# Mutating a nanobody against a Helicobacter methyltransferase

Our target was methylated-DNA--protein-cysteine methyltransferase from an unclassified Helicobacter.

Target sequence: MHHYFMPTPAGFVIPYIHIIASETGIKSVLLAHQKHLEENPNDLTMACAEALGGYFAGQVFSFDLPLEDEGTPFQKQVWGTLRKIGFGETWSYQDTARAMGLPKHSRAVGGANNKNPILIITPCHRVIGSDGRLVGYGGGIEVKKWLLEHEKKILGLRR

Starting nanobody, numbered sequentially along the chain: QVQLQESGGGLVQAGGSLRLSCAASAAIFRLSSMGWYRQAPGKERAAAAAALIFRSGAAADSVKGRFTISRDNAKNTVYLQMNSLKPEDTAVYYCAAIDLSGPFEAYWGQGTQVTVSS

The predicted pose of the binder on its target:
């Protein structure tokens, strides 16, 4: 496994993004409080860091990276569906369940959303409560809020 | 003062090749992200500029197999080799660097025009 740490933007309470990749795909993008592992980057960790940097800079709106999510078949179906949610868009948990063809499974969708191993690239932050409330996020509610505000700000500057 | 300078643009017939160069200061070249972007005619850079290819080799589908990136660390220079050019590749090409240490500021060159005639 290859490991790389990049800093988070100002306003994150957790200082690092920890990127894990195999030789063939991105396995994890999560927040980390410290660089507790020795870095050994590869081309994929560096491509991921560059794409995330472009996202934070307001220059990259989608990702074209090979992903190797590990999870149950249901979790992978949820995560694949989340990737259909565009930059600056939000879906409810019910919208996500309907998009999967499983309209009665919105609570299970929420569970899988919270177990997303690849933050930002799999945009679990774009799923919110039907009343607009921010509920649950693997990186914390403040990070979810920051990401949503970032996307709204960048769209406002573009149009 | 921070500078990126592109060169190598011009007019080329469809099917032809061009090599673009981006010379950077040492400070910019040491940033962990550099890449090439393009802005098609009649589009705003902020709305339409998309990363074509990063220094790491990651590339947009529209240019995979046709464009390659390389660098010369001694010269603080990144190169874009463009092969099998098509009229739809006509654009202003920008070299850009992103400071991955935060606050994630982007540094842009002035751009170089590439025009592909049929």
């Amino acid at each position: 496994m290859h490991h790389y740490f990049m800093p988070t933007p100002a306003g994150f309470v957790i200082p690092y993004i920890h990127i894990i990749a195999s030789e063939t795909g991105i396995k994890s993008v999560l927040l980390a409080h410290q660089k507790h592992l020795e870095e050994n980057p590869n081309d994929l960790t560096m491509a991921c860091a560059e794409a995330l940097g472009g996202y934070f800079a307001g220059q990259v709106f989608s990702f074209d990276l090979p992903l190797e999510d590990e999870g149950t078949p249901f979790q992978k179906q949820v995560w694949g569906t989340l990737r259909k949610i565009g930059f600056g868009e939000t879906w409810s948990y019910q919208d996500t369940a309907r998009a999967m063809g499983l309209p009665k499974h919105s609570r299970a969708v929420g569970g899988a959303n919270n177990k997303n191993p690849i933050l930002i690239i799999t945009p679990c932050h774009r799923v919110i409560g039907s009343d607009g409330r921010l509920v649950g996020y693997g990186g914390g509610i403040e990070v979810k809020k920051w990401l949503l505000e970032h996307e709204k700000k960048i769209l406002g500057l573009r149009r | 003062q921070v500078q990126l300078q592109e060169s190598g643009g011009g007019l080329v017939q469809a099917g032809g090749s061009l090599r673009l160069s981006c010379a950077a200061s040492a400070a910019i070249f040491r940033l962990s992200s550099m890449g090439w972007y393009r802005q098609a005619p009649g589009k705003e850079r902020a709305a339409a500029a998309a990363a074509l290819i990063f220094r790491s080799g990651a590339a947009a589908d529209s240019v995979k197999g046709r464009f390659t990136i390389s660098r010369d660390n001694a010269k603080n220079t990144v190169y874009l080799q463009m092969n099998s050019l098509k009229p739809e590749d006509t654009a202003v090409y920008y070299c850009a660097a992103i400071d991955l240490s935060g606050p994630f500021e982007a540094y842009w060159g002035q751009g170089t025009q590439v025009t592909v005639s049929s």

Every structure and outcome here was computed, and none was measured.

## Design 1: F104S

Engineered into the starting nanobody, F104S greatly loosened predicted binding. In CDR3, Phe104 had nestled against the target's Met6 to Pro9 stretch, Gly53, Phe56 and Ala57. With serine, no reliable binding arrangement emerged, probably because a small polar group could not cover that largely nonpolar patch. We kept phenylalanine.

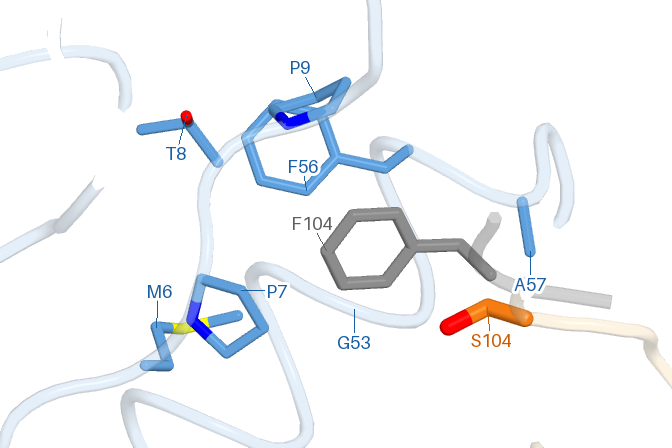
F104S on the earlier pose, with the old side chain gray, the new one orange and target residues, including Met6, Pro9 and Phe56, blue. Dashes in these pictures mark polar contacts in a single prediction; some don't hold up in repeat predictions, and the text doesn't count them.

## Design 2: I98T

The binding prediction for I98T was a loss. Ile98 in CDR3 had touched the target's Gly53 and Ala57, whereas the shorter, more polar threonine reached only Gly53. The binder's Lys64 also lost its salt bridge to target Asp64. Isoleucine stayed.

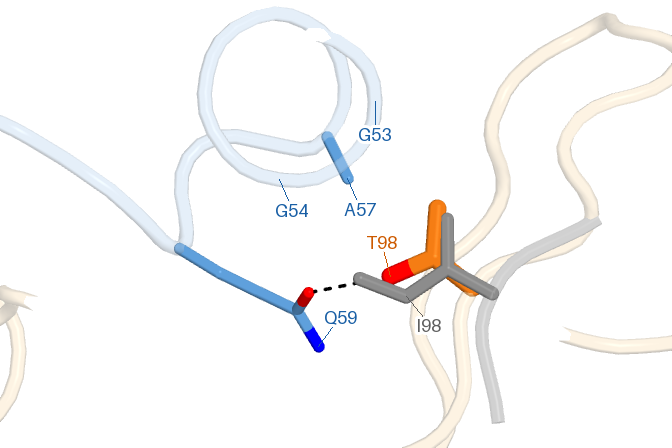
I98T beside target Gly53 and Ala57.

## Design 3: F54H

For the F54H variant, predicted binding strength grew. This CDR2 residue still touched target Glu50 but traded Ala51 for Val60 as the nanobody shifted. The binder's Ser33 and Tyr37 gained hydrogen bonds to the target's Glu50 backbone and Gln59, respectively. Target Asp64 lost both a like-charged neighbour and a salt bridge. The benefit may have come from this rearrangement as a whole, and we carried F54H forward.

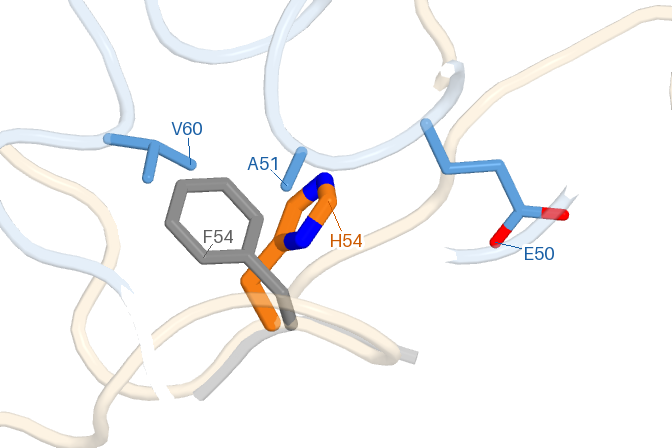
F54H near target Glu50, Ala51 and Val60, with the old binder laid onto the new pose.

## Design 4: S56R and L100V

With S56R and L100V, the modelled bond with the target was about as strong as in the best design so far. Arg56 in CDR2 formed a salt bridge with target Glu50, while the binder's His54 lost contact with that glutamate. In CDR3, valine preserved leucine's contacts with target Ala49 and Glu50. Gains and losses may have cancelled, and we kept neither mutation.

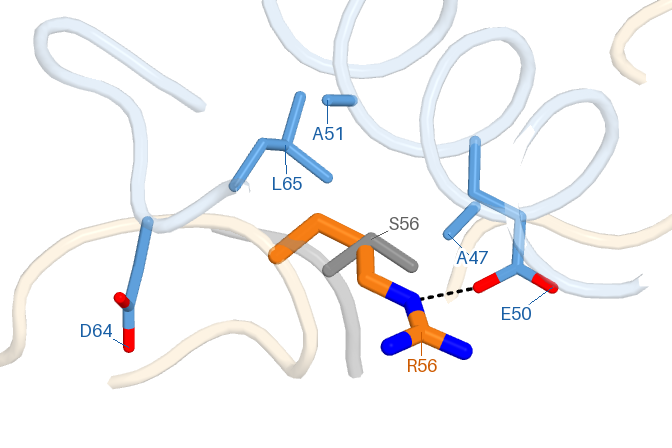
S56R among target Ala47, Glu50 and Asp64.

## Design 5: A50P and S101R

Added to the best design so far, A50P and S101R tightened predicted binding. The contacts did not explain why. Pro50 in CDR2 rested on target Phe61 as alanine had, and Arg101 in CDR3 only grazed target Pro7, like serine before it. Proline may have steadied the backbone, but we could not credit either mutation alone. Both went forward.

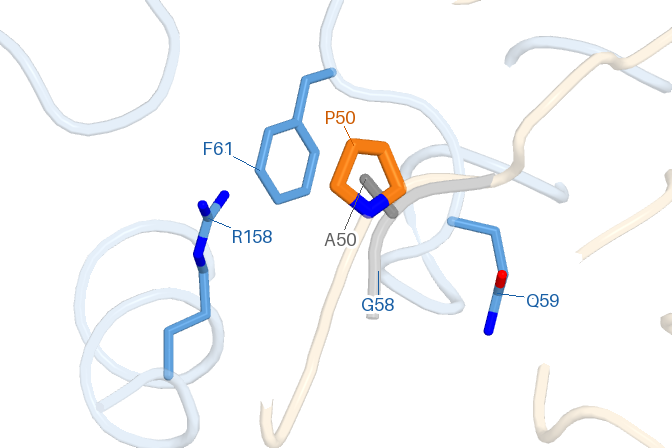
A50P near target Gln59, Phe61 and Arg158.

## Design 6: S33E and R55Q

The computed verdict on S33E with R55Q was a large loss of binding, and the nanobody could not be placed with confidence. Ser33 in CDR1 had hydrogen-bonded to the backbone of target Glu50, while Arg55 in CDR2 paired with its charge. Adding an acid there while removing a positive partner plausibly caused repulsion. We dropped both.

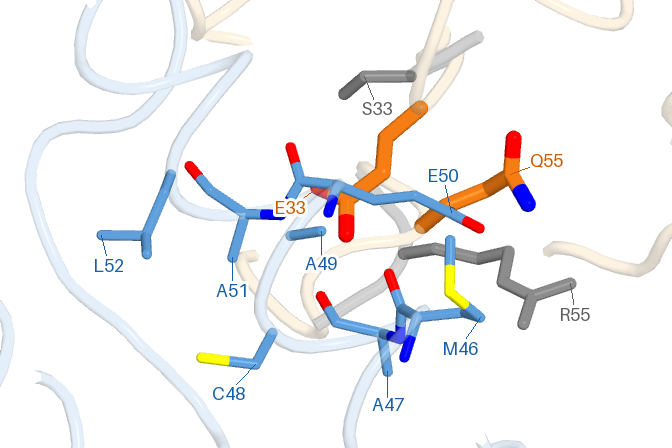
S33E and R55Q on the earlier pose, beside target Met46 through Leu52.

## Design 7: I98T and A106Q

For the variant with I98T and A106Q, expected binding strength shrank. Binder Ile98 had leaned on target Ala57 and Gln59, which threonine merely brushed. Position 106, also in CDR3, hardly reached Gln59 before or after. The result echoed I98T alone, suggesting that isoleucine's nonpolar bulk mattered. Neither mutation stayed.

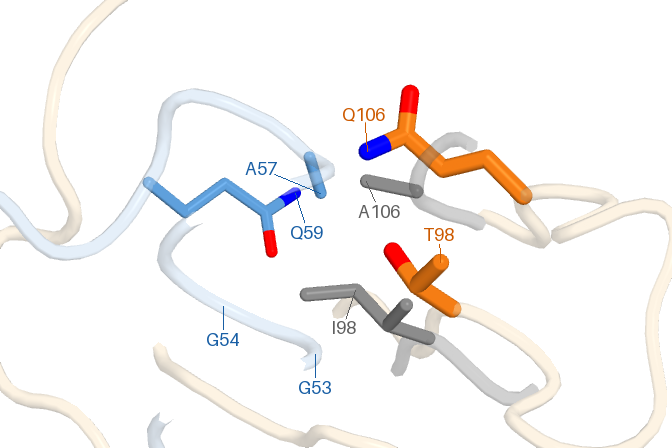
I98T and A106Q near target Ala57 and Gln59.

## Design 8: S56D and I98P

In the S56D and I98P variant, predicted binding was far weaker than in the best design so far, with no dependable complex. Binder Ser56 had hydrogen-bonded to the backbones of target Ala47 and Asp64. Aspartate may have been repelled in that acidic neighbourhood, or proline may have bent CDR3 away from target Ala57 and Gln59. We discarded the pair.

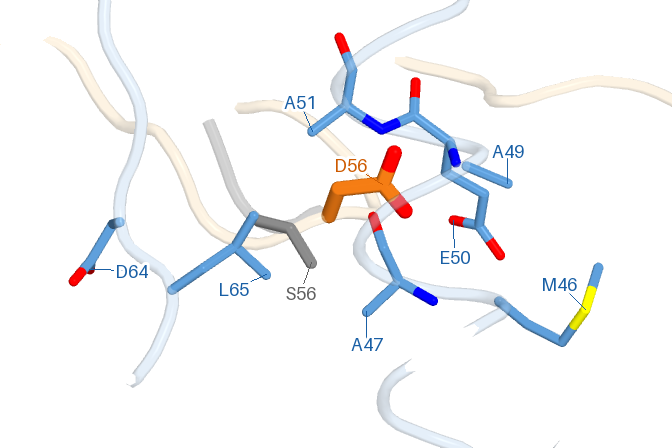
S56D on the earlier pose, near target Ala47, Glu50 and Asp64.

## Design 9: A51V and A58Y

Introduced together, A51V and A58Y loosened modelled binding. These CDR2 alanines had made backbone-to-backbone hydrogen bonds with target Gln59 and Ser62, respectively. Val51 touched Gln59 without that bond, and Tyr58 only skimmed Ser62. Larger side chains perhaps held the backbones apart, and we retained both alanines.

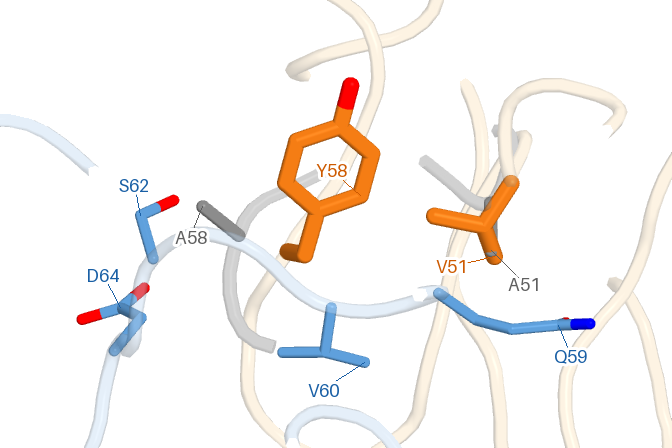
A51V and A58Y along target Gln59, Val60 and Ser62.

## Design 10: R55D

The binding prediction for R55D was a loss. The binder's salt bridge to target Glu50 gave way to two negative charges side by side, and binder Ala58 lost its backbone bond to target Ser62. This single mutation suggested that a positive charge suited position 55, where arginine remained.

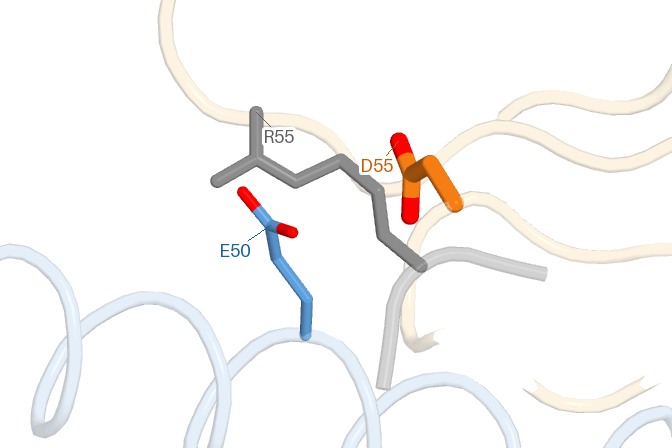
R55D beside target Glu50.

## Design 11: S33K

For the S33K variant, computed binding strength fell sharply. Binder Lys33 still touched target Glu50, but serine's hydrogen bond to its backbone vanished and the nanobody moved. You might expect lysine to suit a glutamate, yet no salt bridge appeared. Small size and hydrogen-bond geometry seemed more important here, and we kept serine.

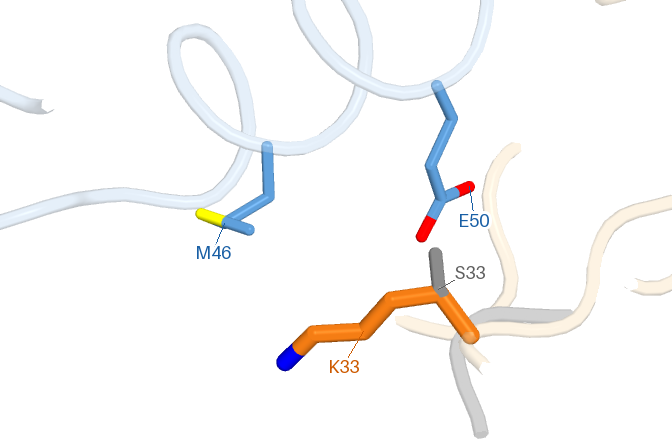
S33K near target Met46 and Glu50, with the old binder laid onto the new pose.

## Design 12: S33D and G57D

With S33D and G57D, the predicted bond was much weaker than in the best design so far, and no convincing arrangement was found. One acid replaced the binder's serine beside target Glu50, and the other replaced a CDR2 glycine lying near target Asp64. Either could have brought repulsion or crowding. Neither went forward.

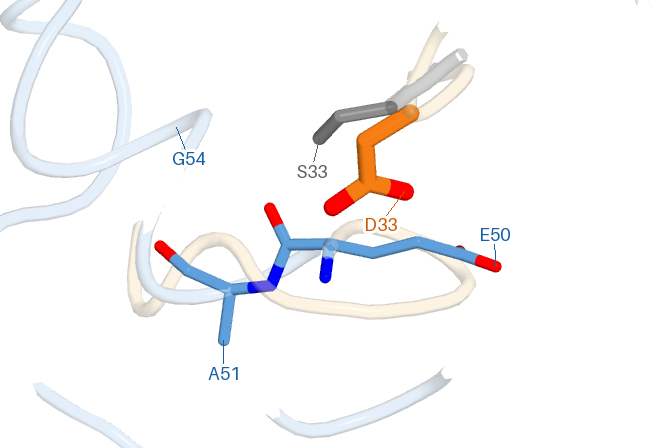
S33D on the earlier pose, near target Glu50, Ala51 and Gly54.

## Design 13: F104W

Engineered into the best design so far, F104W greatly weakened predicted binding. Tryptophan kept phenylalanine's contacts and added target Pro7 and Thr8, but binder Ser56 lost its packing against target Ala47, and binder Ala58 let go of target Ser62. Accommodating the larger ring apparently disturbed CDR2. Phenylalanine stayed.

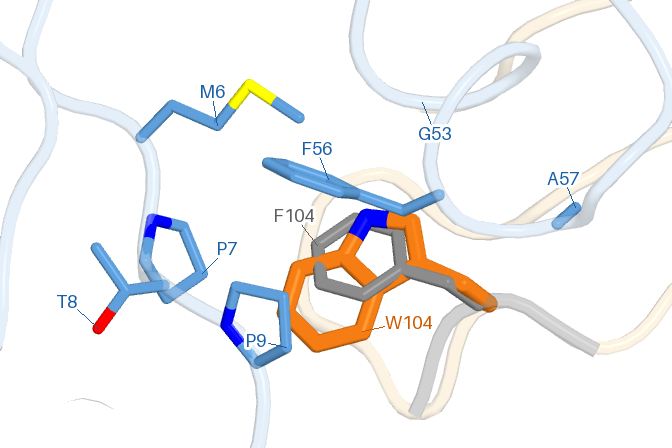
F104W against target Met6 through Pro9 and Phe56.

## Design 14: P50I

The computed call for P50I was a large loss of binding. Binder Pro50 had rested on target Phe61, whereas isoleucine found no stable partner. The nanobody shifted, and its Ser33 and Ala51 lost their bonds to the target backbone. A bulky, branched residue seemingly fitted poorly where alanine and proline had both sat. We kept proline.

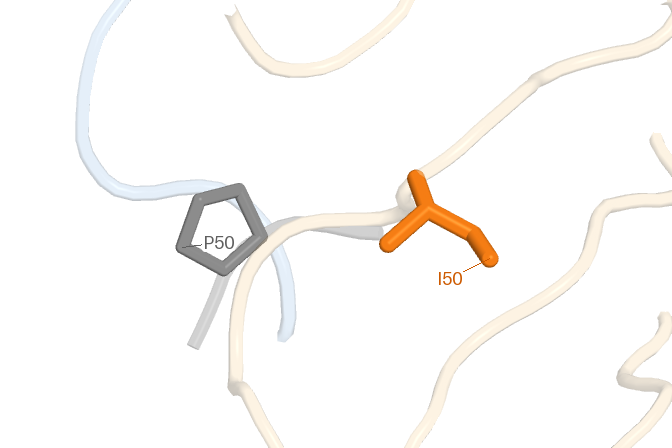
P50I with the old binder laid onto the new pose and no target residue close enough to draw.

## Design 15: H54F and S56G

For the variant with H54F and S56G, predicted binding strength rose. The restored Phe54 lay against target Gln59 and Val60, where histidine had touched Glu50 and Val60. Gly56 gave up serine's side-chain contacts but kept the backbone bond to target Asp64, and binder Arg55 gained a salt bridge to target Asp43. Since histidine had won earlier, the preference at 54 probably depended on its surroundings. We carried both mutations forward without separating their effects.

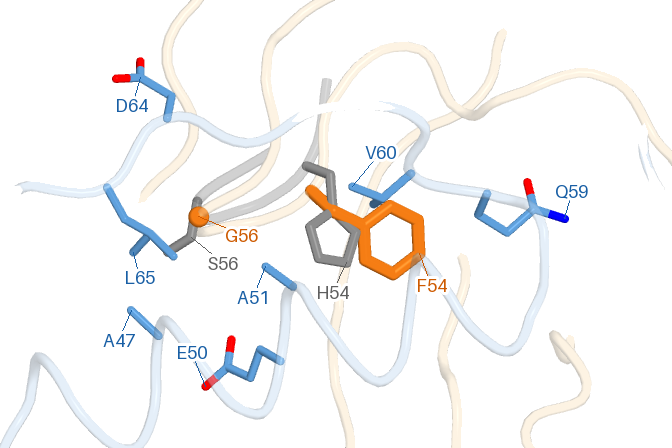
H54F and S56G near target Glu50, Gln59, Val60 and Asp64.

## Design 16: G56N and L100D

In the G56N and L100D variant, modelled binding was far weaker than in the best design so far, with no trustworthy placement. Binder Leu100 had lain against target Ala49 and Glu50, so aspartate probably replaced nonpolar contact with repulsion. Asparagine may also have disturbed the backbone bond to target Asp64. We kept neither.

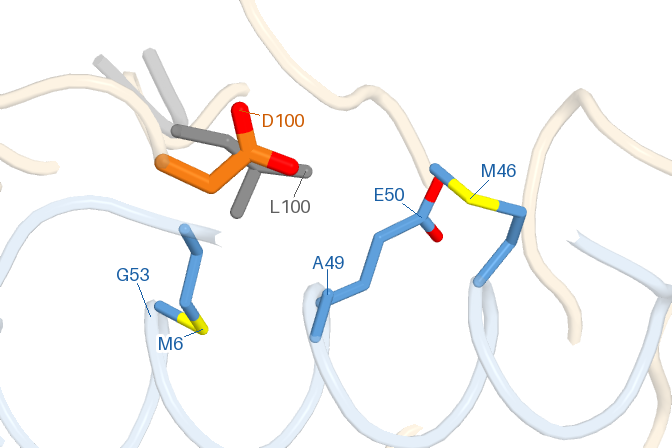
L100D on the earlier pose, near target Met46, Ala49 and Glu50.

## What this target wanted

The best design overall was design 15, predicted to bind far better than the start, with a confidently modelled interface. It carried A50P, S56G and S101R, position 54 having returned to phenylalanine.

Final sequence: QVQLQESGGGLVQAGGSLRLSCAASAAIFRLSSMGWYRQAPGKERAAAAPALIFRGGAAADSVKGRFTISRDNAKNTVYLQMNSLKPEDTAVYYCAAIDLRGPFEAYWGQGTQVTVSS

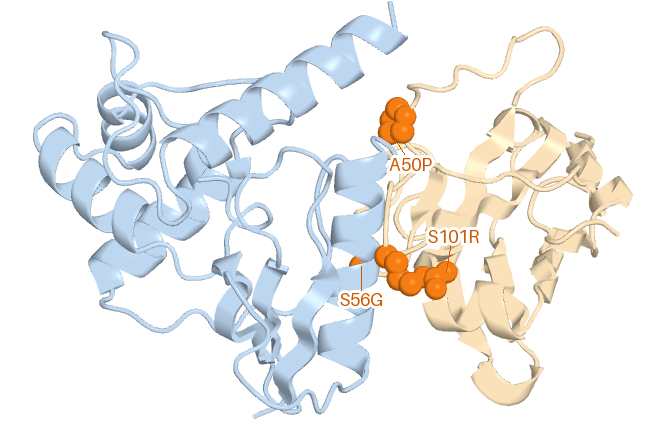
The final complex, with the target pale blue, the binder pale orange and side chains that differ from the start as orange spheres.

Around the target's Glu50, the predictions favored a small hydrogen-bonding serine at binder position 33 and positive charge from Arg55, joined in the final model by framework Arg71. In CDR3, they favored nonpolar side chains: Ile98, leucine or perhaps valine at 100, and Phe104, where both a smaller and a larger replacement fared far worse.

Along the target's Gln59 to Asp64 loop, they favored a ring at binder position 54 and compact CDR2 residues, with Pro50 against target Phe61 and the binder's Ala51, Gly56 and Ala58 pairing backbone to backbone. They argued against acids near target Glu50 or Asp64, and against extra bulk at binder positions 33, 50, 51 and 58, although several of those warnings came from paired mutations.